# Tuning a minibinder against a halobacterial response regulator

The target is a response regulator receiver protein from Halobacteria, or possibly one domain of it: MQQSQPTSRRSKETTKRTVLLADDDEEFRETLVIWLASEEGWYVREAADGEDVLSKIDESVDVLVLDRRMPNLSGPEVIDRIDETEFDGDVFVLSAYEADEHLNGDGDRITAYITKPIRREEFLERLETGR

The starting binder has 82 residues: SNLSLEEQYEEAEGRVARIKILLIMFERLIALLKRRIAESEEGEDKRILESQLALAQRQYKKWQKKLPEAIAYYEEVAAMLQ

Predicted complex (target, then binder):
Amino acid sequence: MQQSQPTSRRSKETTKRTVLLADDDEEFRETLVIWLASEEGWYVREAADGEDVLSKIDESVDVLVLDRRMPNLSGPEVIDRIDETEFDGDVFVLSAYEADEHLNGDGDRITAYITKPIRREEFLERLETGR
Amino acid sequence: SNLSLEEQYEEAEGRVARIKILLIMFERLIALLKRRIAESEEGEDKRILESQLALAQRQYKKWQKKLPEAIAYYEEVAAMLQ
């Protein structure tokens, strides 16, 4: 039985969010998994390709991180079909070189583009702030 | 279209290094998740942490098996450069 001593847990309740990470590059995807799973604010799920995303995404997912190019069903193809799901969270698209698409903010489904490679601190900040 | 031998050597060396780093990161994550689970009350949050731990352990084992294969390839390419 654990002691009940309230060691000054001054921290307020934390809102945990679920992120679904989709990238067919296993080494990179696992790096992102570790970065996020090491944080207190995130529950992490992963997908290996676009079809896997569509099978796993639902209203319990708050953030989708989606590689632009994947075999079978690409990032853009997933975005075209995401309205058929119950997902209503933020979408970040990863690109292997400079982002070549305009960011949303005016009604586009994509919250932001992230150019690889990206550093841990910047990645976490982007997902946390939605920018 | 094909990598030169020197490029193959650099790629092989890099992959070995990346896998070694990934294993260290998973080791730390597994330890962290175990501590969080031990401190958790019964409930949905604990079950989610247990699921994350199981996944991390499966990935750790997977990359442990990949490391000797990556090292063997690196040694093969390194020998060709002599």

The site centers on a target helix that runs from an acidic patch (E26, E27, E30) through a nonpolar stretch (V33, I34, A37) to S38. A target loop carrying E40 then leads into a strand with W42, Y43, V44 and E46. The binder meets this surface with helices 1 and 2.

All structures and binding effects here are computed predictions, not laboratory measurements. Each design is compared with its parent, the best design up to that point.

## Along the target helix and its neighboring strand

Q: What does R18V, on binder helix 1, do?

A: It is predicted to weaken binding sharply. In the parent, R18 forms a salt bridge with target E27. Valine is short and uncharged, so it cannot supply that pairing, which may be why the mutant has no reliable placement on the target.

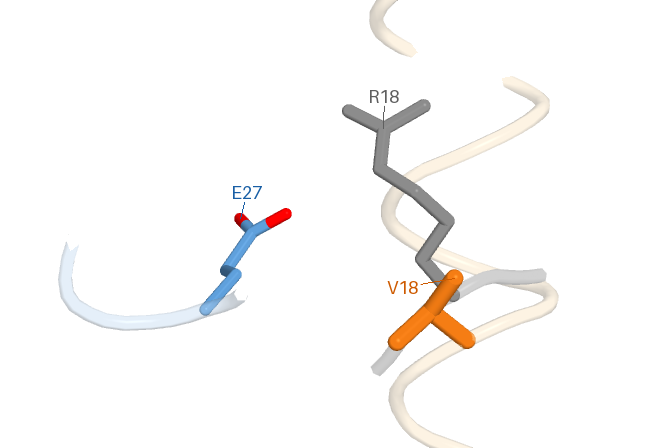
R18V laid onto the parent's pose near target E27, with the old side chain gray, the new one orange and the target's residues blue. Each close-up shows one of several predicted models, with close polar atoms joined by dashes; a bond that most other predictions lack is treated as absent in the text.

Q: How does L32I+D45T, one mutation per helix, fare?

A: It ranks far lower. The parent's L32 rests against target S38, while D45 hydrogen-bonds to target Y43. Both replacements branch close to the backbone, which helices tend to dislike. The model cannot dock this design with confidence, and neither mutation can be singled out.

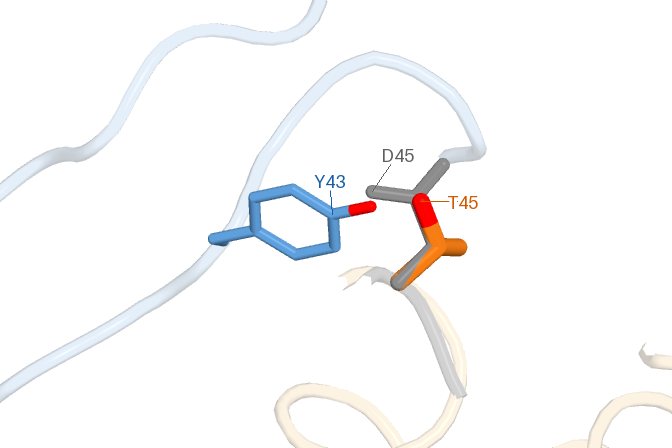
D45T overlaid on the parent's pose, beside target Y43.

Q: What about an aromatic ring, with R18Y?

A: This is predicted to be strongly deleterious, and the binding geometry is uncertain. Tyrosine is larger than valine and can hydrogen-bond, but neither offers target E27 a positive charge, a plausible common cause.

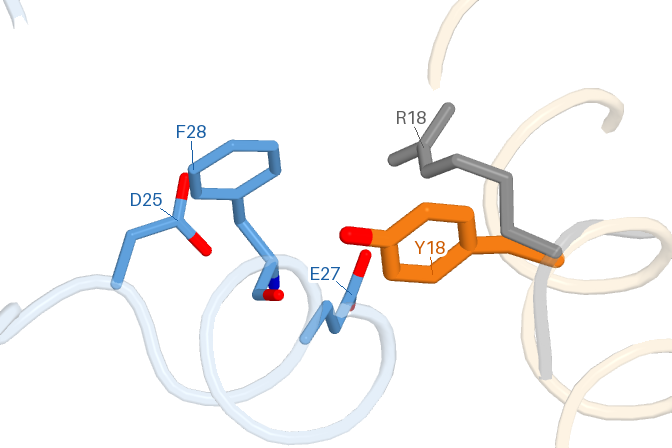
R18Y placed on the parent's pose, with target D25, E27 and F28.

Q: Where does L29I+W63Y rank?

A: Far below the parent. Binder L29 lies against target I34 and A37, and W63, on helix 2, covers target E26 and E27. The swaps keep each residue's chemical class, so shape may matter, though there is no dependable complex to inspect. The starting design remains the parent.

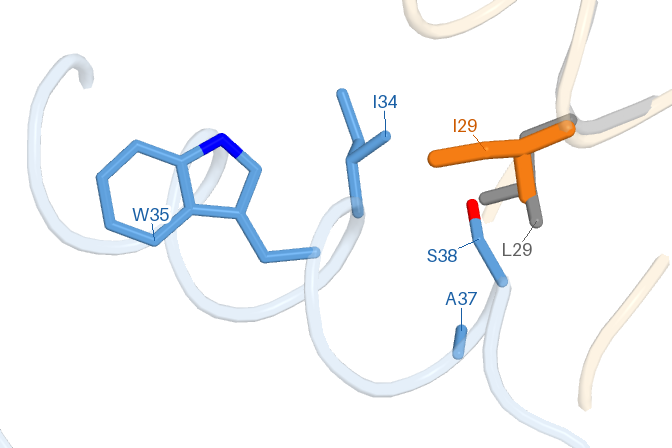
L29I superimposed on the parent's pose, with target I34, W35, A37 and S38.

## Around target A37 and Y43

Q: What happens with L33H+I48K?

A: The pair is predicted to be beneficial and becomes the parent. On helix 1, L33 has no steady target contact, and histidine only grazes target A37. On helix 2, K48 lies against target Y43 as isoleucine does; lysine can offer a ring its carbon chain while keeping its charge in water. Elsewhere, binder Q52 gains a hydrogen bond to the backbone of target V44, and binder K62 nears the like-charged target R29. The credit cannot be divided between the mutations.

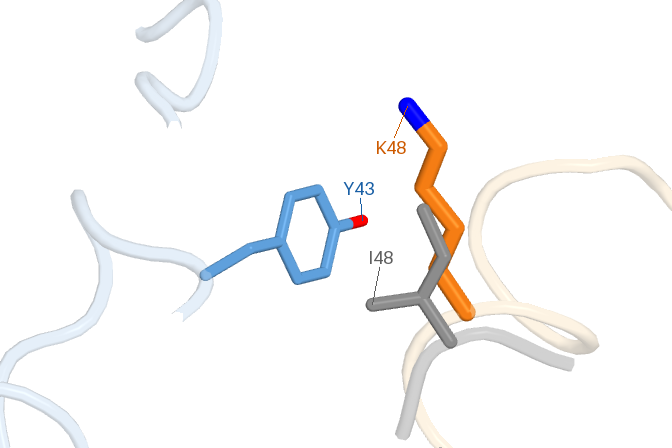
I48K next to target Y43.

Q: And H33L+Q52N, which restores the leucine and shortens a helix 2 amide?

A: This design ranks higher. L33, like histidine, only brushes target A37. N52 keeps the bond to target V44, adds one to the backbone of target W42 and contacts target A37. The shorter amide plausibly fits the strand's edge better, though it is not tested alone.

Binder L29 also gains contact with target S38, and S51 with target Y43, while hydrogen bonds from R36 to target A37 and from D45 to target Y43 disappear. The new parent carries I48K+Q52N.

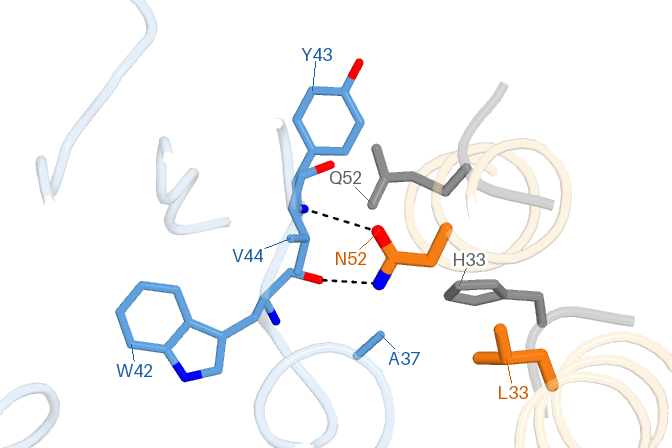
Q52N and H33L with target A37, W42, Y43 and V44.

## Facing target E30

Q: What is the effect of L55A+Q59R on helix 2?

A: It is expected to hurt considerably. Q59 touches target E30 and hydrogen-bonds to target E46, and arginine makes salt bridges with both. However, A55 gives up leucine's light contact with target V33, V44 and E46. Binder N52 also loses target A37 and W42, and S51 no longer rests on target Y43. The new charge pairs apparently cannot offset a looser fit along the strand.

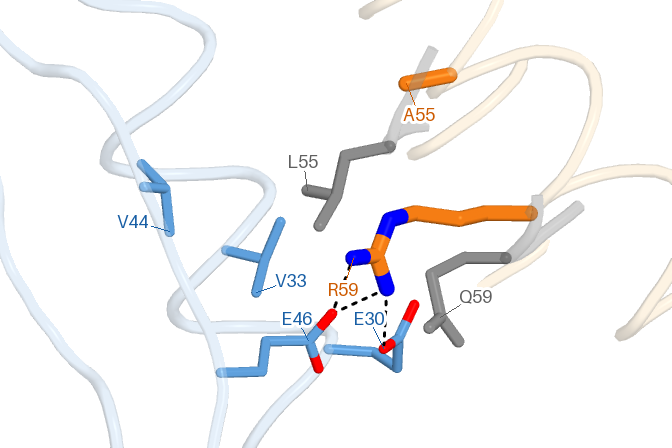
Q59R and L55A with target E30, V33, V44 and E46.

Q: How does F26R, on helix 1, compare with the parent?

A: Predicted binding is much weaker. Binder F26 lies across target E30 and I34. Arginine still reaches the isoleucine and forms a salt bridge with the glutamate, while binder N52 loses touch with target A37. This spot seems to suit a flat, nonpolar ring better than a flexible charge that is costly to take out of water.

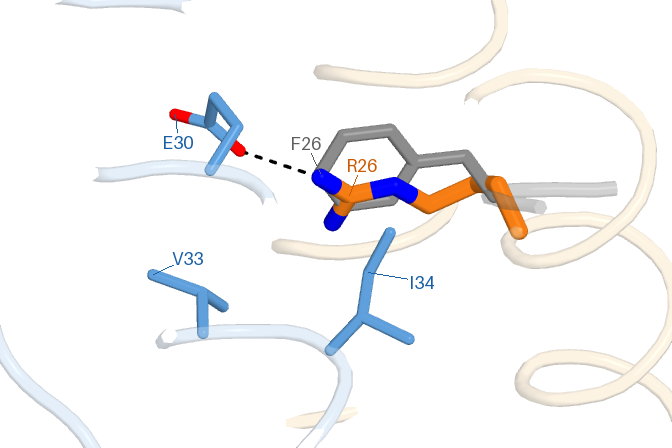
F26R beside target E30, V33 and I34.

## From the acidic patch to the loop and strand

Q: What does L22H+S51V do?

A: It ranks much lower, with no trustworthy bound arrangement. In the parent, L22 on helix 1 contacts target E27, and S51 on helix 2 hydrogen-bonds to target Y43. Histidine makes the first position more polar and valine removes the second's hydroxyl; either could matter.

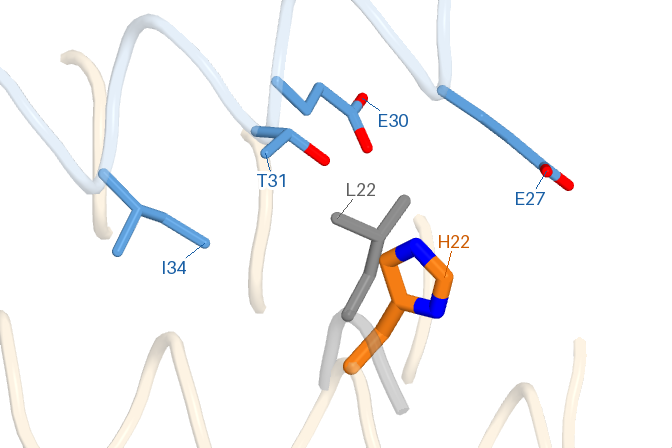
L22H with target E27, E30, T31 and I34.

Q: How does R36K+W63H turn out?

A: The combination is predicted to be highly deleterious. On helix 1, K36 keeps arginine's salt bridge to target E40 but not its hydrogen bond to the backbone of target S38. H63 touches only target E26, whereas tryptophan also spans target E27 and E30. Binder R15 loses its salt bridge to target E27 as well. Gains around target K16 and V44 appear too small to compensate.

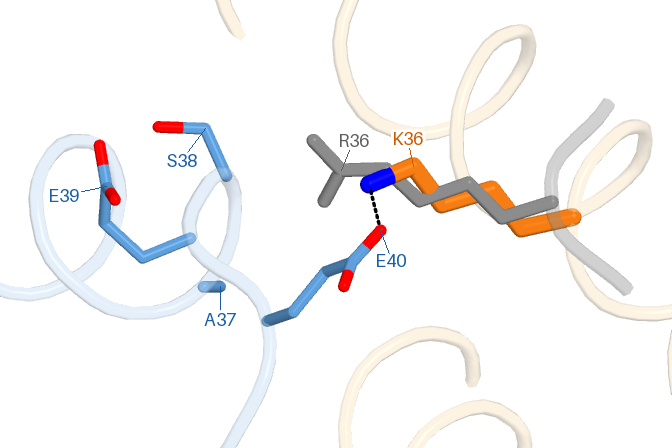
R36K near target A37, S38, E39 and E40.

Q: What follows from L29Y+R36E?

A: A large loss in predicted binding, with the binder's position left unresolved. Tyrosine may crowd the space where L29 meets target I34, A37 and S38. Glutamate at binder position 36 would put a negative charge near target E40, arginine's salt-bridge partner. Both explanations are inferred from the parent.

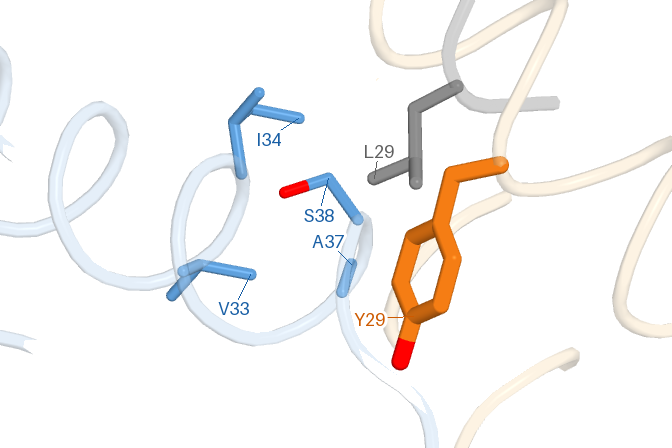
L29Y with target V33, I34, A37 and S38.

Q: Where does N52R+Q59H land?

A: It ranks far lower than the parent. R52 still touches target A37 but lacks asparagine's hydrogen bonds to the backbone of target W42 and V44, and binder S51 loses its packing against target Y43. H59 hydrogen-bonds to target E30 in place of target E46, while binder K62 gains a salt bridge to target E30. This design alone cannot separate the two mutations.

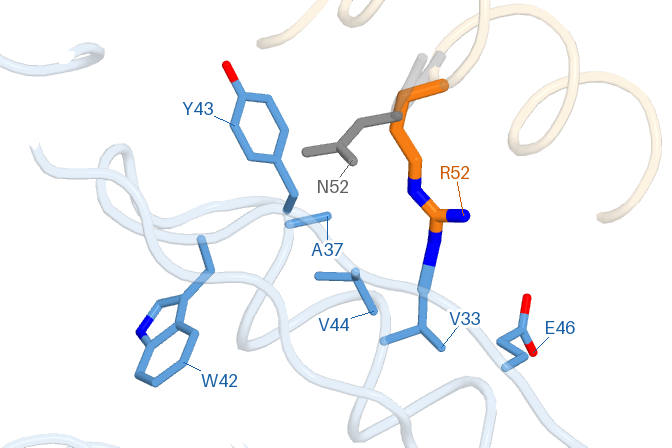
N52R with target V33, A37, W42, Y43, V44 and E46.

Q: What about L22H+R36T, both on helix 1?

A: Together they are expected to hurt badly. H22 maintains leucine's contact with target E27 and adds a hydrogen bond to its backbone. T36 has no lasting target contact, so arginine's links to target S38 and E40 vanish. Threonine is probably too short to reach, although the histidine may carry its own cost.

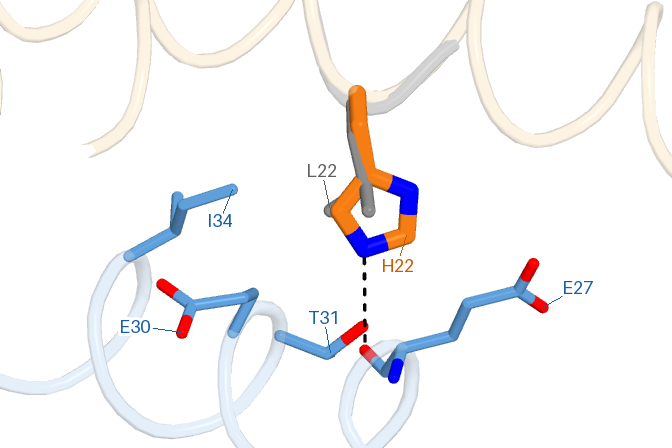
L22H alongside target E27, E30, T31 and I34.

Q: What if an arginine moves along helix 1, through R15H+L22R?

A: This is predicted to weaken binding greatly. H15 loses the salt bridge to target E27, while R22 trades leucine's simple contact for salt bridges with target E27 and E30. Other contacts shuffle: binder R36 gains backbone bonds to target A37 and E39, L49 replaces S51 in resting against target Y43, and N52 leaves target A37. Again, added charge pairing does not ensure a higher rank.

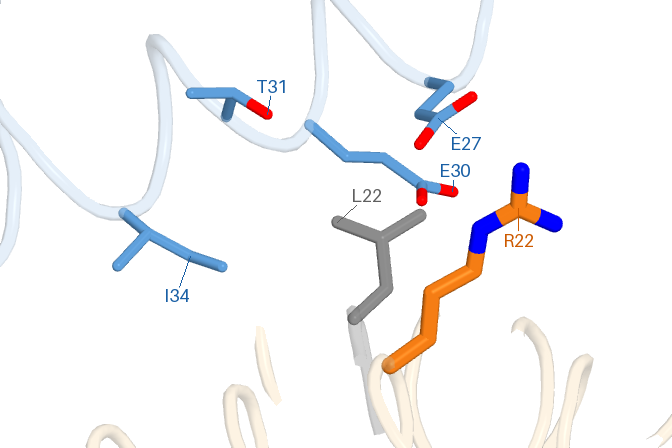
L22R with target E27, E30, T31 and I34.

Q: How does the largest side chain fare, in R18W?

A: It ranks far lower, and no convincing complex emerges. R18 both lies against target E27 and pairs with its charge. Tryptophan offers surface but, like valine and tyrosine, is neutral, which suggests this position needs arginine's charge and reach.

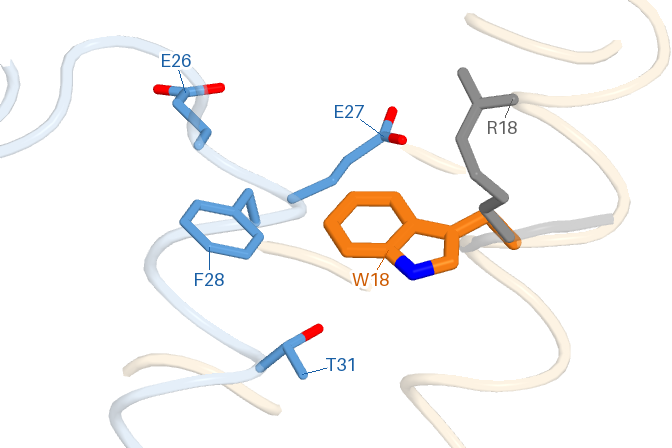
R18W laid onto the parent's pose, with target E26, E27, F28 and T31.

## Binder helix 2 and the center of the site

Q: What does Q59H do by itself?

A: It is predicted to strengthen binding and is carried forward. Glutamine touches target E30 but hydrogen-bonds only to target E46; histidine touches and bonds to both. Its compact polar ring seems well suited to bridging the target's helix and strand. Binder L55 settles against target V44, W63 hydrogen-bonds to target E30, and K62 pairs with that glutamate while leaving target R29.

Because N52R+Q59H comes from the same parent, this result points to N52R as the source of that design's predicted loss.

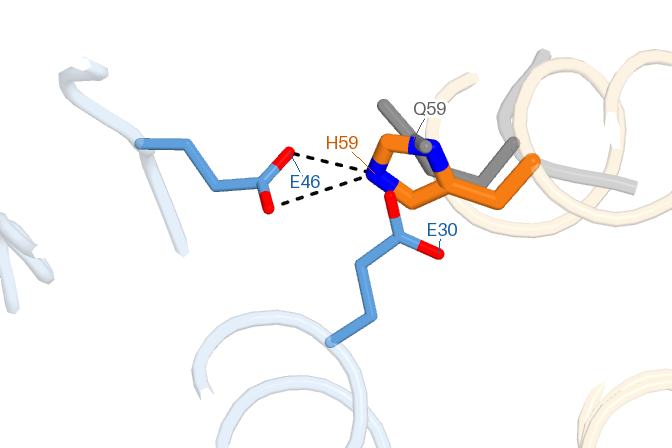
Q59H with target E30 and E46.

Q: How does K48R+K62Y compare with this parent?

A: It ranks lower. R48 keeps lysine's contact with target Y43 and extends to target K16 and G41. Y62 touches and hydrogen-bonds to target E26, but lysine's salt bridges to target E26 and E30 are gone. So are binder W63's hydrogen bond to target E30 and binder K66's salt bridge to target E26. Losses at the acidic patch probably outweigh the added surface.

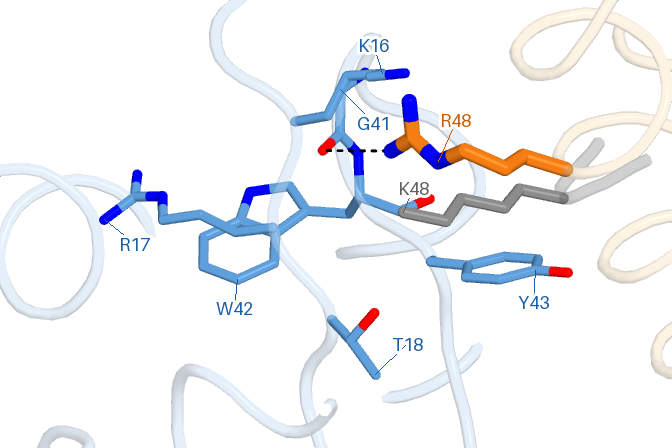
K48R with target K16, R17, T18, G41, W42 and Y43.

Q: What is the result of F26N+H59L?

A: The pair is predicted to be deleterious. Binder N26 retains contact with target I34 but loses target E30. L59 sits against target E30 and V33, unable to make histidine's hydrogen bonds, and binder L22 picks up target T31. Removing either ring could account for the drop.

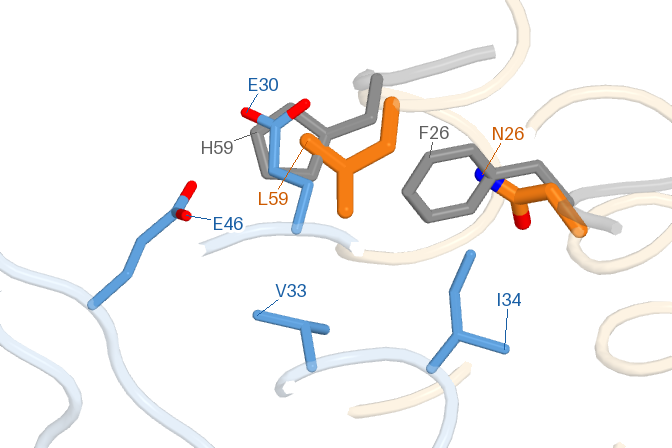
H59L and F26N with target E30, V33, I34 and E46.

Q: What happens with M25E+L55K?

A: It is expected to hurt severely, and the binder adopts a different pose. In the parent, M25 on helix 1 meets target I34, and L55 meets target V33 and V44. E25 instead contacts target W35, R119 and R120, forming a salt bridge with target R119, while K55 just skims target I34. The charges likely suit the original nonpolar surface poorly.

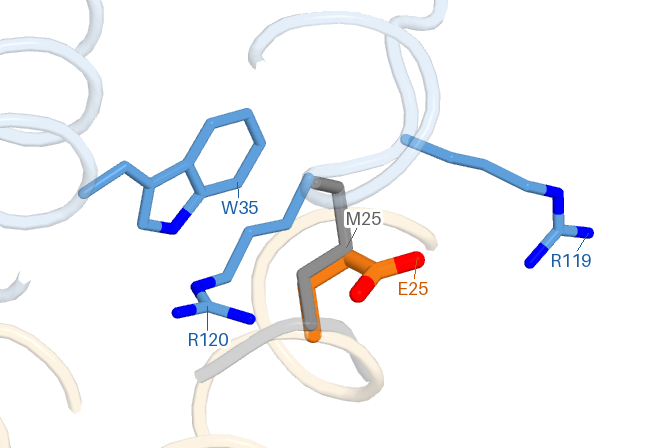
M25E with target W35, R119 and R120, with the parent laid onto the new pose.

## What this target wants from a binder

The best design overall, I48K+Q52N+Q59H, ranks far higher than the start: SNLSLEEQYEEAEGRVARIKILLIMFERLIALLKRRIAESEEGEDKRKLESNLALAQRHYKKWQKKLPEAIAYYEEVAAMLQ

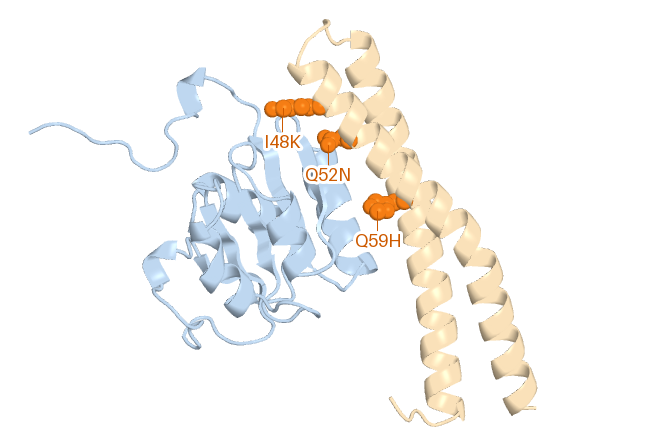
The whole final complex, with the target pale blue, the binder pale orange and side chains that differ from the start as orange spheres.

At the target's acidic patch, the predictions favor long, positive binder side chains: R15 and R18 for target E27, and K62 and K66 for target E26, with W63's broad ring across the patch. R18 has the clearest support, since each neutral replacement tried ranks far lower on its own.

In the center, they favor nonpolar binder residues: M25, F26 and L29 around target I34, L55 against target V33 and V44, and L22 and L32 on the flanks. Along the loop and strand, they favor polar groups with suitable reach: R36 for target S38 and E40, N52 for the backbone of target W42 and V44, K48 and S51 beside target Y43, and H59 between target E30 and E46. Many of these preferences rest on paired mutations and are correspondingly less certain.

The predictions argue against putting charges in the nonpolar center, shortening binder R36 or replacing N52's small amide with arginine. Even on this acidic target, a new salt bridge is expected to be a poor trade for close packing or backbone hydrogen bonds.